# Side-chain substitutions in a nanobody against dihydroneopterin aldolase

The starting design is a 123-residue nanobody (VHH) set against a helix and neighboring strands of its target, 7,8-dihydroneopterin aldolase from Aquirufa. All structures and binding effects described here are computed rather than measured.

Target sequence: MANYQVSIDDIRIFAFHGLYPEERILGNWYTLDVVVESETQPAFSDDIANTIDYSQIYAICKQLMAEPVDLLETVAEAIAQKIKSELTEEVAVLVQISKENPPMGVSAGRSTVVYRLD

Starting binder sequence: EVKLVESGGGLVQPGGSLRLSCAASGGTGSPIDEGWYRQTPGKQRDLVADIVLGDYIIYGDSVKGRFTISRDNTKNTVYLQMNSLKPEDTAVYYCARQEGDGESIFRGNYPYWGQGTQVTVSS

Structure prediction before any mutation:
């Protein structure tokens, strides 16, 4: 039995998530990586209807990142759930979100959340 | 580089309609995203509607089914048709456009924003 994984890496979106008022007003850059794993496709199907649509995944990321939340875990879960609900086949979804230059210190850094929905 | 000019805001009664326009000048003509956001005083800016990668249309949950976004490529203008307006729709409406950073279709530069147009829904 074969599985397909399709990934969209290095999605960069400016958004206003966070607990601190400055984050909600000034915003931060975020990098998202999304992996979608589907179970076995028909062996001889070269059908675009069976292909995961990268633009659809990007659009979902943009939509949910546009609505600020307190915790990145919340939006990562929401993105994974929406991707899974919009695809016609059973898939597992992994969402990684990194916030650039979080307010935890004075040096450049990243905070990262990874969420997997089977 | 990119300049965005909103128009069409105003005062309207509940249940009424308005059509907002956002005329763009400059830029590449093929943005990653373009659409509408709204903000009430003391609150965060919320998504209203966006055309993503020229193909996908997304709406905020509170406006889905009532608002329609569209684009006229010949006029480089994005429209927001707002029907069945409610007092909760009262806000400053900003149009936004995001151009790519040149490295990937999924990586945008900082968004361009218009100056905003006031929409007020009250009886």
């Amino acid at each position: 039995m074969a599985n397909y994984q399709v990934s969209i890496d290095d999605i960069r979106i400016f958004a206003f998530h966070g607990l601190y008022p400055e984050e909600r007003i000034l915003g931060n850059w975020y990098t998202l990586d999304v992996v979608v794993e589907s179970e076995t496709q028909p062996a001889f199907s070269d059908d675009i209807a069976n292909t995961i649509d990268y633009s659809q995944i990007y659009a979902i990321c943009k939509q949910l990142m546009a609505e600020p939340v307190d915790l990145l875990e919340t939006v990562a879960e929401a993105i994974a759930q929406k991707i899974k609900s919009e695809l016609t086949e059973e898939v597992a979804v992994l969402v990684q979100i990194s916030k650039e230059n979080p307010p935890m210190g004075v040096s450049a850094g990243r905070s990262t959340v990874v969420y997997r929905l089977d | 580089e990119v300049k965005l000019v909103e128009s069409g805001g105003g005062l309207v009664q509940p249940g009424g309609s308005l059509r907002l326009s956002c005329a763009a000048s400059g830029g590449t003509g093929s943005p990653i995203d373009e659409g509408w956001y709204r903000q009430t005083p003391g609150k965060q800016r919320d998504l209203v509607a966006d055309i993503v990668l020229g193909d996908y249309i997304i709406y905020g949950d509170s406006v889905k089914g009532r608002f329609t976004i569209s684009r006229d490529n010949t006029k480089n203008t994005v429209y927001l048709q707002m029907n069945s307006l409610k007092p909760e729709d009262t806000a400053v409406y900003y149009c936004a456009r995001q151009e790519g950073d040149g490295e990937s279709i999924f990586r945008g530069n900082y968004p361009y924003w218009g100056q905003g147009t006031q929409v007020t829904v009250s009886s």

Numbering is sequential along each chain and follows no antibody scheme. CDR1 and CDR2 cover the target helix around S55, Y58, A59 and K62. CDR3 reaches the strands, where binder F106 forms a backbone hydrogen bond with target R12. In the binder framework, Q44 meets target R24 and P68, and L47 rests on target A66.

## The helix face and adjoining strands

Round 1 tests V52Y in CDR2, where the valine sits against target Y58, A59 and K62. V52Y is predicted to render the binder less potent at binding the target. The variant has no reliable pose, so contacts cannot explain the loss, although a tyrosine ring may be too large this close to the helix.

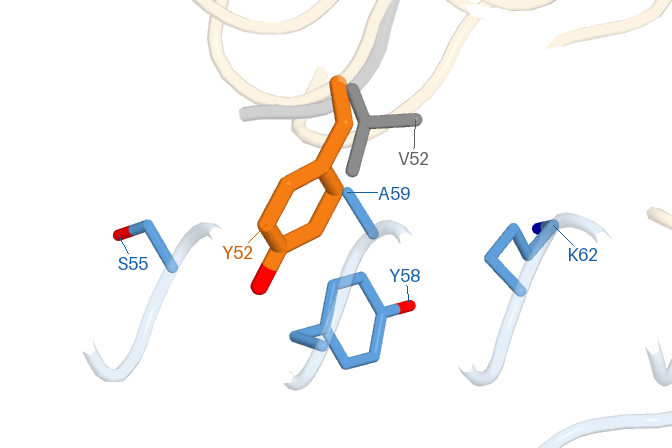
V52Y is overlaid on the earlier pose beside target S55, Y58, A59 and K62, with the old side chain gray, the new one orange and target residues blue. The close-ups each come from a single predicted structure, whose polar contacts are dashed; the text follows the consensus of the predictions, so the two can differ.

Round 2, V52L/F106V, changes the same valine along with the phenylalanine that lies against target I8, I11 and Y58. Predicted binding goes down. The variant cannot be placed with confidence. Leucine may crowd the helix, or the smaller valine may leave hydrophobic surface uncovered.

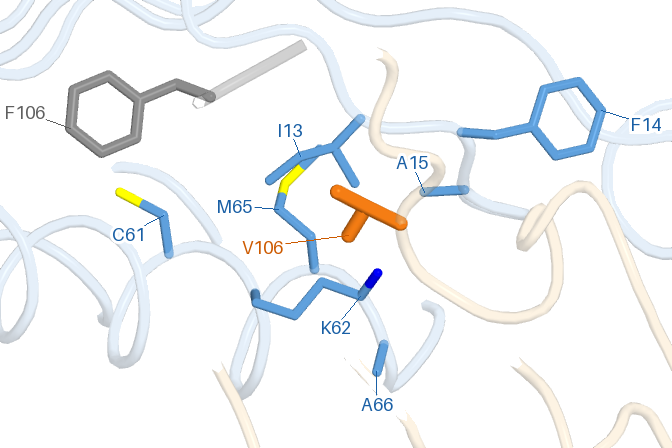
F106V is overlaid on the earlier pose, with target I13, F14, K62 and M65 among the residues drawn.

Round 3 tests Y56S/Y110V. Binder Y56 hydrogen-bonds to target D53 and covers S55, Q56 and A59, while binder Y110 contacts target F14 and W29. With both substitutions installed, the design is expected to prove an inferior binder. No dependable pose emerges, and lost aromatic surface at either site could be responsible.

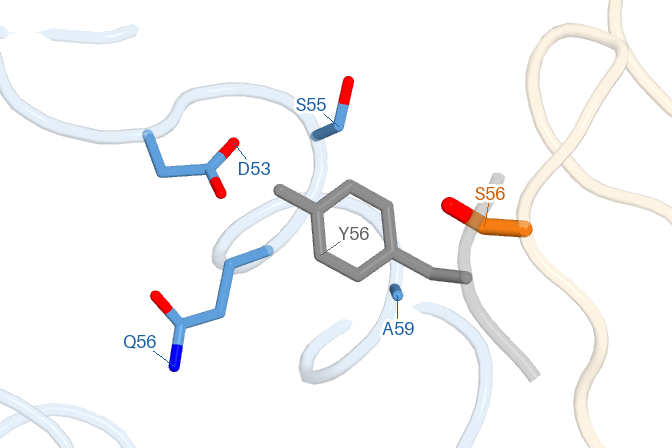
Y56S is shown with target D53, S55, Q56 and A59.

Round 4, D33E/Y56R, replaces Y56 again and lengthens the CDR1 aspartate that forms a salt bridge with target K62. This pair within the binding region is predicted to disfavor binding. Its placement is uncertain. Glutamate keeps the charge but may misplace it, and flexible arginine may be a poor substitute for a ring. The starting design remains the running best.

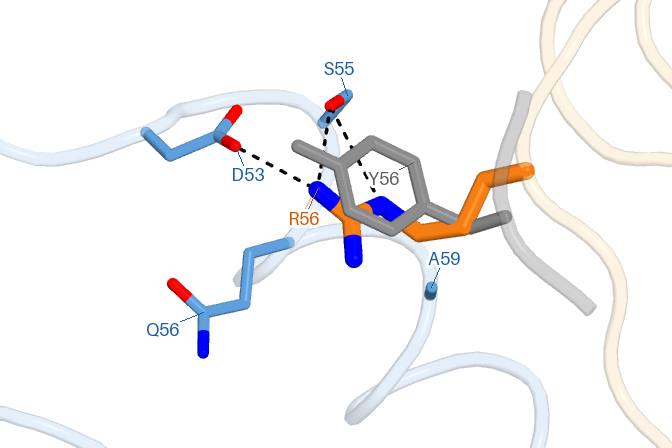
Y56R is shown with target D53, S55, Q56 and A59.

## CDR3 along the strands and CDR2 beside the helix

Round 5 tests P111L at a CDR3 proline with no persistent target contact. The prediction places P111L above the running best, and it is carried forward. Leucine settles against target F14 and W29, an aromatic patch well suited to a hydrophobic side chain. Removing proline may also let the loop rearrange. Binder D33 gains a hydrogen bond to target Y58, and binder Q44 and R45 gain packing against target R24 and F16, respectively. Meanwhile, binder R107 loses its packing and salt bridge with target D10, and binder Y110 leaves target F14.

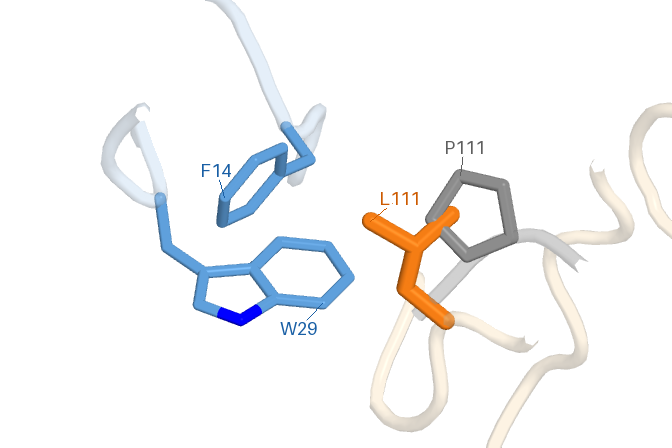
P111L is shown with target F14 and W29.

Round 6 tests V52T/N109T. In the running best, binder V52 contacts target Y58, A59 and K62, and binder N109 hydrogen-bonds to target R12. The pair renders the modelled binder more potent at binding, and both substitutions are kept. T52 still meets target Y58 and A59, T109 only grazes target R12 and W29, and binder R107 recovers its packing and salt bridge with target D10. Threonine preserves the branched shape of valine while adding a hydroxyl, which may suit this partly polar surface, but neither substitution can be credited alone.

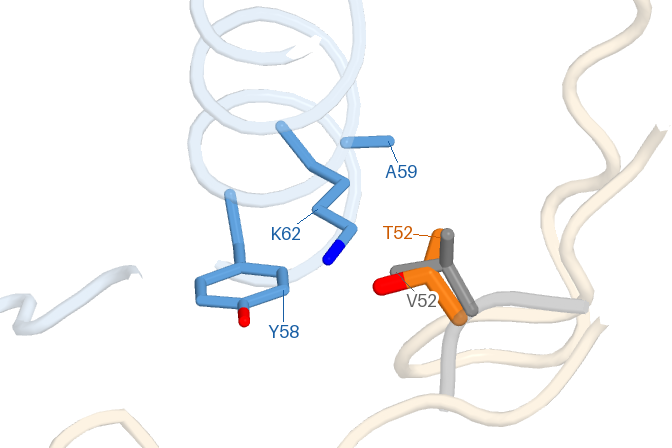
V52T is shown with target Y58, A59 and K62.

Round 7, L53I/S104N, changes a CDR2 leucine resting on target Y58 and a CDR3 serine with no stable contact. Computed binding goes up, and the pair joins the running best. I53 keeps the contact with target Y58, N104 hydrogen-bonds to the backbone of target D9 and D10, and binder F106 now reaches target S55. The longer reach of the amide is a plausible cause, though the isoleucine may also contribute.

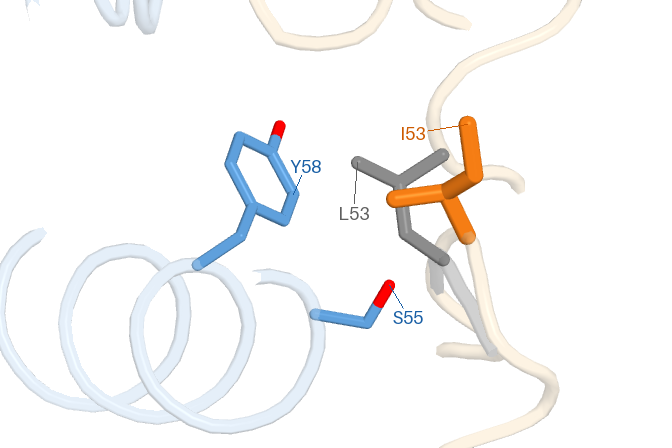
L53I is shown with target S55 and Y58.

Round 8 tests F106M/L111K. Binder F106 contacts target I8, I11, Y54, S55 and Y58 and bonds to the R12 backbone, while binder L111 covers target F14 and W29. With the pair installed, the design is expected to prove a far inferior binder. M106 retains target I8, Y54 and Y58 but loses the backbone bond. K111 still lies on the aromatic patch, with its charge near target K62. Binder Q98 trades hydrogen bonds to target Y58 and the F14 backbone for one to the R12 backbone. Charge repulsion and a disturbed loop may together outweigh a new salt bridge between binder D50 and target K62.

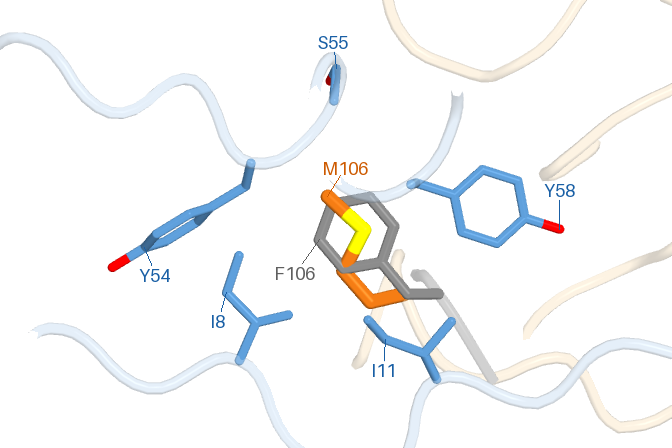
F106M is shown with target I8, I11, Y54, S55 and Y58.

Round 9 tests T52S/G54A in CDR2. Binder T52 now rests against target Y58 and K62, and binder G54 just brushes target S55. The pair disfavors binding in the prediction and is dropped. S52 makes only glancing contact with target Y58 and A59, and A54 stays marginal at target S55. Losing the threonine methyl probably loosens packing, although replacing glycine could also strain the loop.

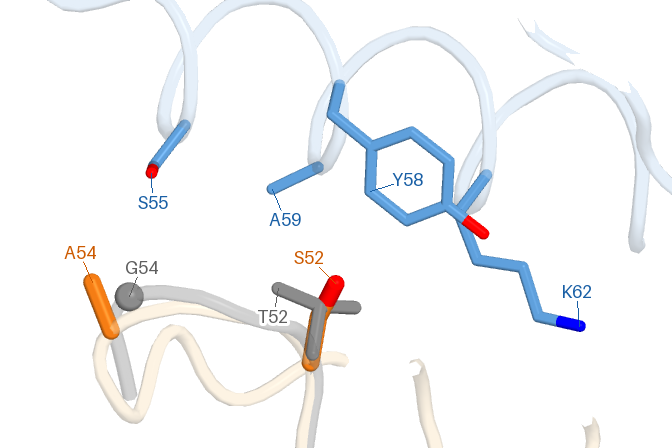
T52S/G54A is shown with target S55, Y58, A59 and K62.

## CDR1, the helix and the interface rim

Round 10 tests Y110E at a tyrosine that by now only skims target W29. Its predicted binding is level with the running best, which stays unchanged. Glutamate touches target W29 just as lightly, suggesting that this position is peripheral enough to accept a charge.

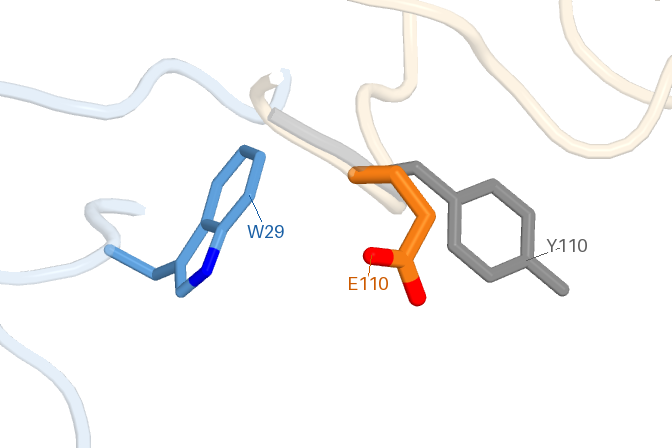
Y110E is shown with target W29.

Round 11 tests D33Y. The aspartate hydrogen-bonds to target Y58 and lies against target K62, forming a salt bridge. D33Y is predicted to render the binder far less potent at binding, and no trustworthy pose is found. The likely cost is the exchange of a compact counter-charge to the lysine for a bulky neutral ring.

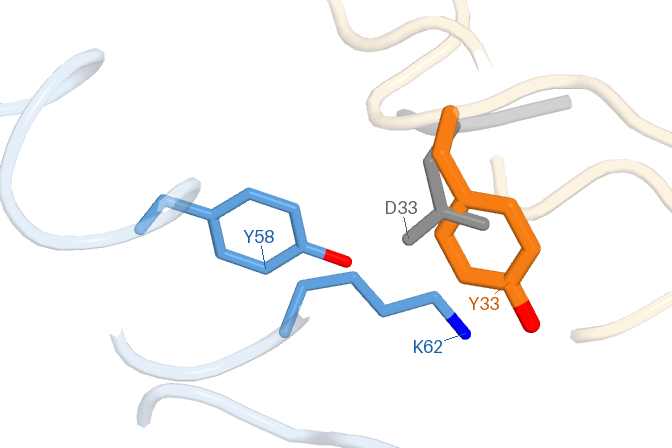
D33Y is shown with target Y58 and K62.

Round 12, S30P, changes a CDR1 serine that has no lasting contact with the target. Predicted binding stays put, and the substitution is not kept. Proline likewise makes no steady contact, which probably explains the tolerance. Binder D61 comes near the like-charged target E67 without evident cost.

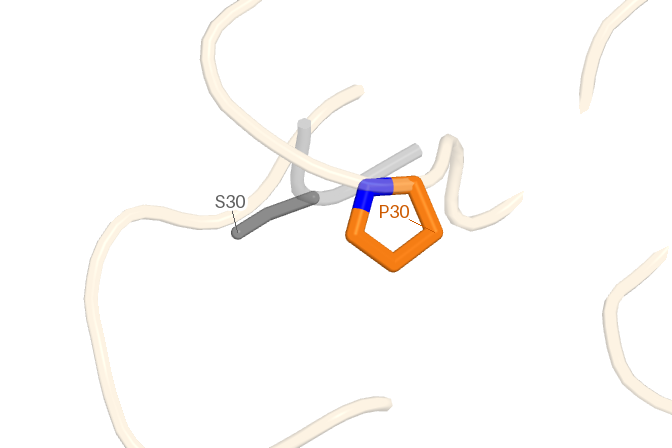
S30P is shown with no target residue close enough to draw.

Round 13 tests T52F/R107Q. Binder T52 contacts target Y58 and K62, while binder R107 forms a salt bridge with target D10 and lies against the like-charged target R12. With these substitutions installed, the design is expected to be a much poorer binder. Its pose is unresolved. A clash at position 52 would agree with V52Y, but the missing salt bridge may matter too.

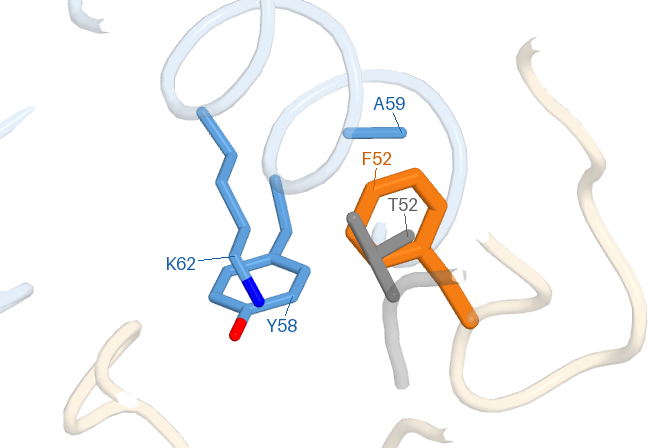
T52F is shown with target Y58, A59 and K62.

Round 14, D33W/Y56N, replaces the aspartate that engages target Y58 and K62 and the tyrosine that covers target D53, S55, Q56 and A59. The pair strongly disfavors modelled binding, and the variant has no credible placement. By analogy with D33Y, tryptophan alone might account for the loss, though the effect of asparagine cannot be separated.

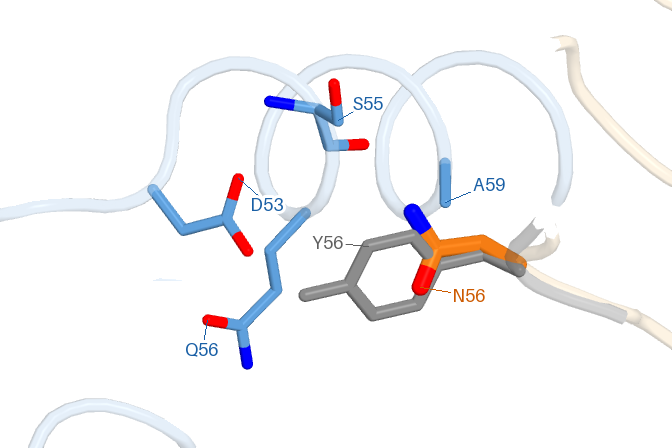
Y56N is overlaid on the earlier pose beside target D53, S55, Q56 and A59.

## The strand edge and the start of the helix

Round 15 tests Y110I, again at the tyrosine that lightly touches target W29. The prediction places Y110I level with the running best, and it is not adopted. Isoleucine also only grazes target W29, and binder L111 loses its packing on that residue. As with glutamate, the side chain at 110 appears to matter little in this background.

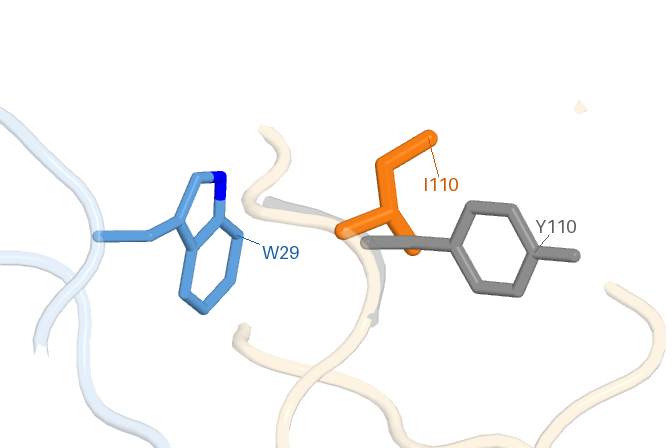
Y110I is shown with target W29.

Round 16 tests N104K, replacing the amide bonded to the backbone of target D9 and D10. N104K renders the binder neither more nor less potent in predicted binding, so asparagine stays. Lysine lies against target D10 without those hydrogen bonds, and binder I53 loses its packing on target Y58. A positive charge beside two aspartates may compensate, or the bonds may contribute little.

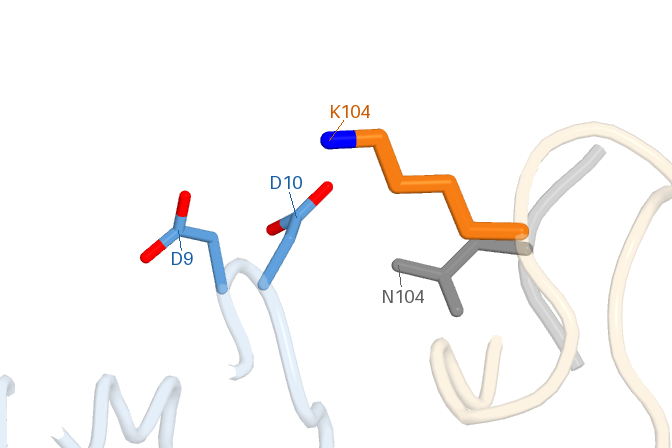
N104K is shown with target D9 and D10.

Round 17 tests Y56H/F106M. Binder Y56 bonds to target D53 and covers the start of the helix, while binder F106 sits among target I8, I11, Y54, S55 and Y58. With both installed, the design is expected to prove an equivalent binder, and the running best stands. H56 hydrogen-bonds to target S55 and still covers S55, Q56 and A59. M106 keeps target I8, I11 and Y58 and the backbone bond to R12, although binder N104 loses its bond to target D9. Both replacements seem to preserve the main packing. This points to L111K as the likelier cause of the loss in round 8, without isolating it.

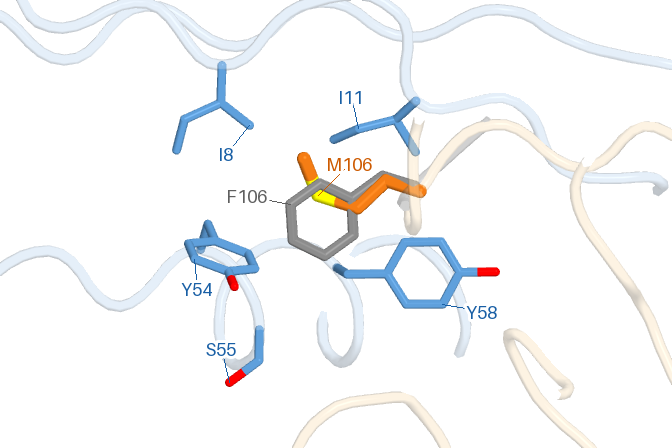
F106M is shown with target I8, I11, Y54, S55 and Y58.

## The whole interface

The best design overall comes from round 7 and carries V52T/L53I/S104N/N109T/P111L. It is predicted to bind far better than the starting design, with moderate confidence in the modelled interface.

Final binder sequence: EVKLVESGGGLVQPGGSLRLSCAASGGTGSPIDEGWYRQTPGKQRDLVADITIGDYIIYGDSVKGRFTISRDNTKNTVYLQMNSLKPEDTAVYYCARQEGDGENIFRGTYLYWGQGTQVTVSS

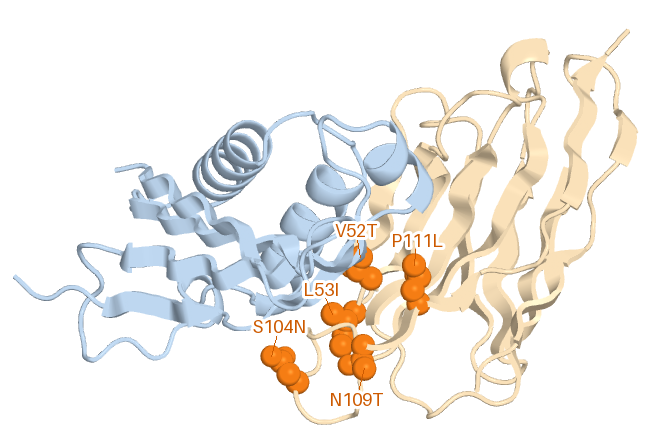
The final complex is shown with the target pale blue, the binder pale orange and the side chains that differ from the start as orange spheres.

On the target helix, the predictions favor aspartate at binder position 33, facing target Y58 and K62, and a small branched residue such as threonine at 52. Isoleucine at binder position 53 and a ring capable of hydrogen bonding at 56 complete this face.

On the strands, they favor leucine at binder position 111 over target F14 and W29, the only gain traced to a single substitution. Binder position 106 appears to need a large hydrophobic side chain, with its backbone paired to target R12. Binder N104 and R107 suit the acidic target loop at D9 and D10, and lysine is also tolerated at 104. Binder Q98 and G108 add hydrogen bonds to the target backbone but are untested.

Binder positions 30 and 110 tolerate the substitutions tried in the final background. The predictions argue most clearly against aromatic bulk at binder positions 33 and 52. From paired substitutions only, they also caution against shrinking 52 or 106, removing the ring at 56, or placing a positive charge at 111.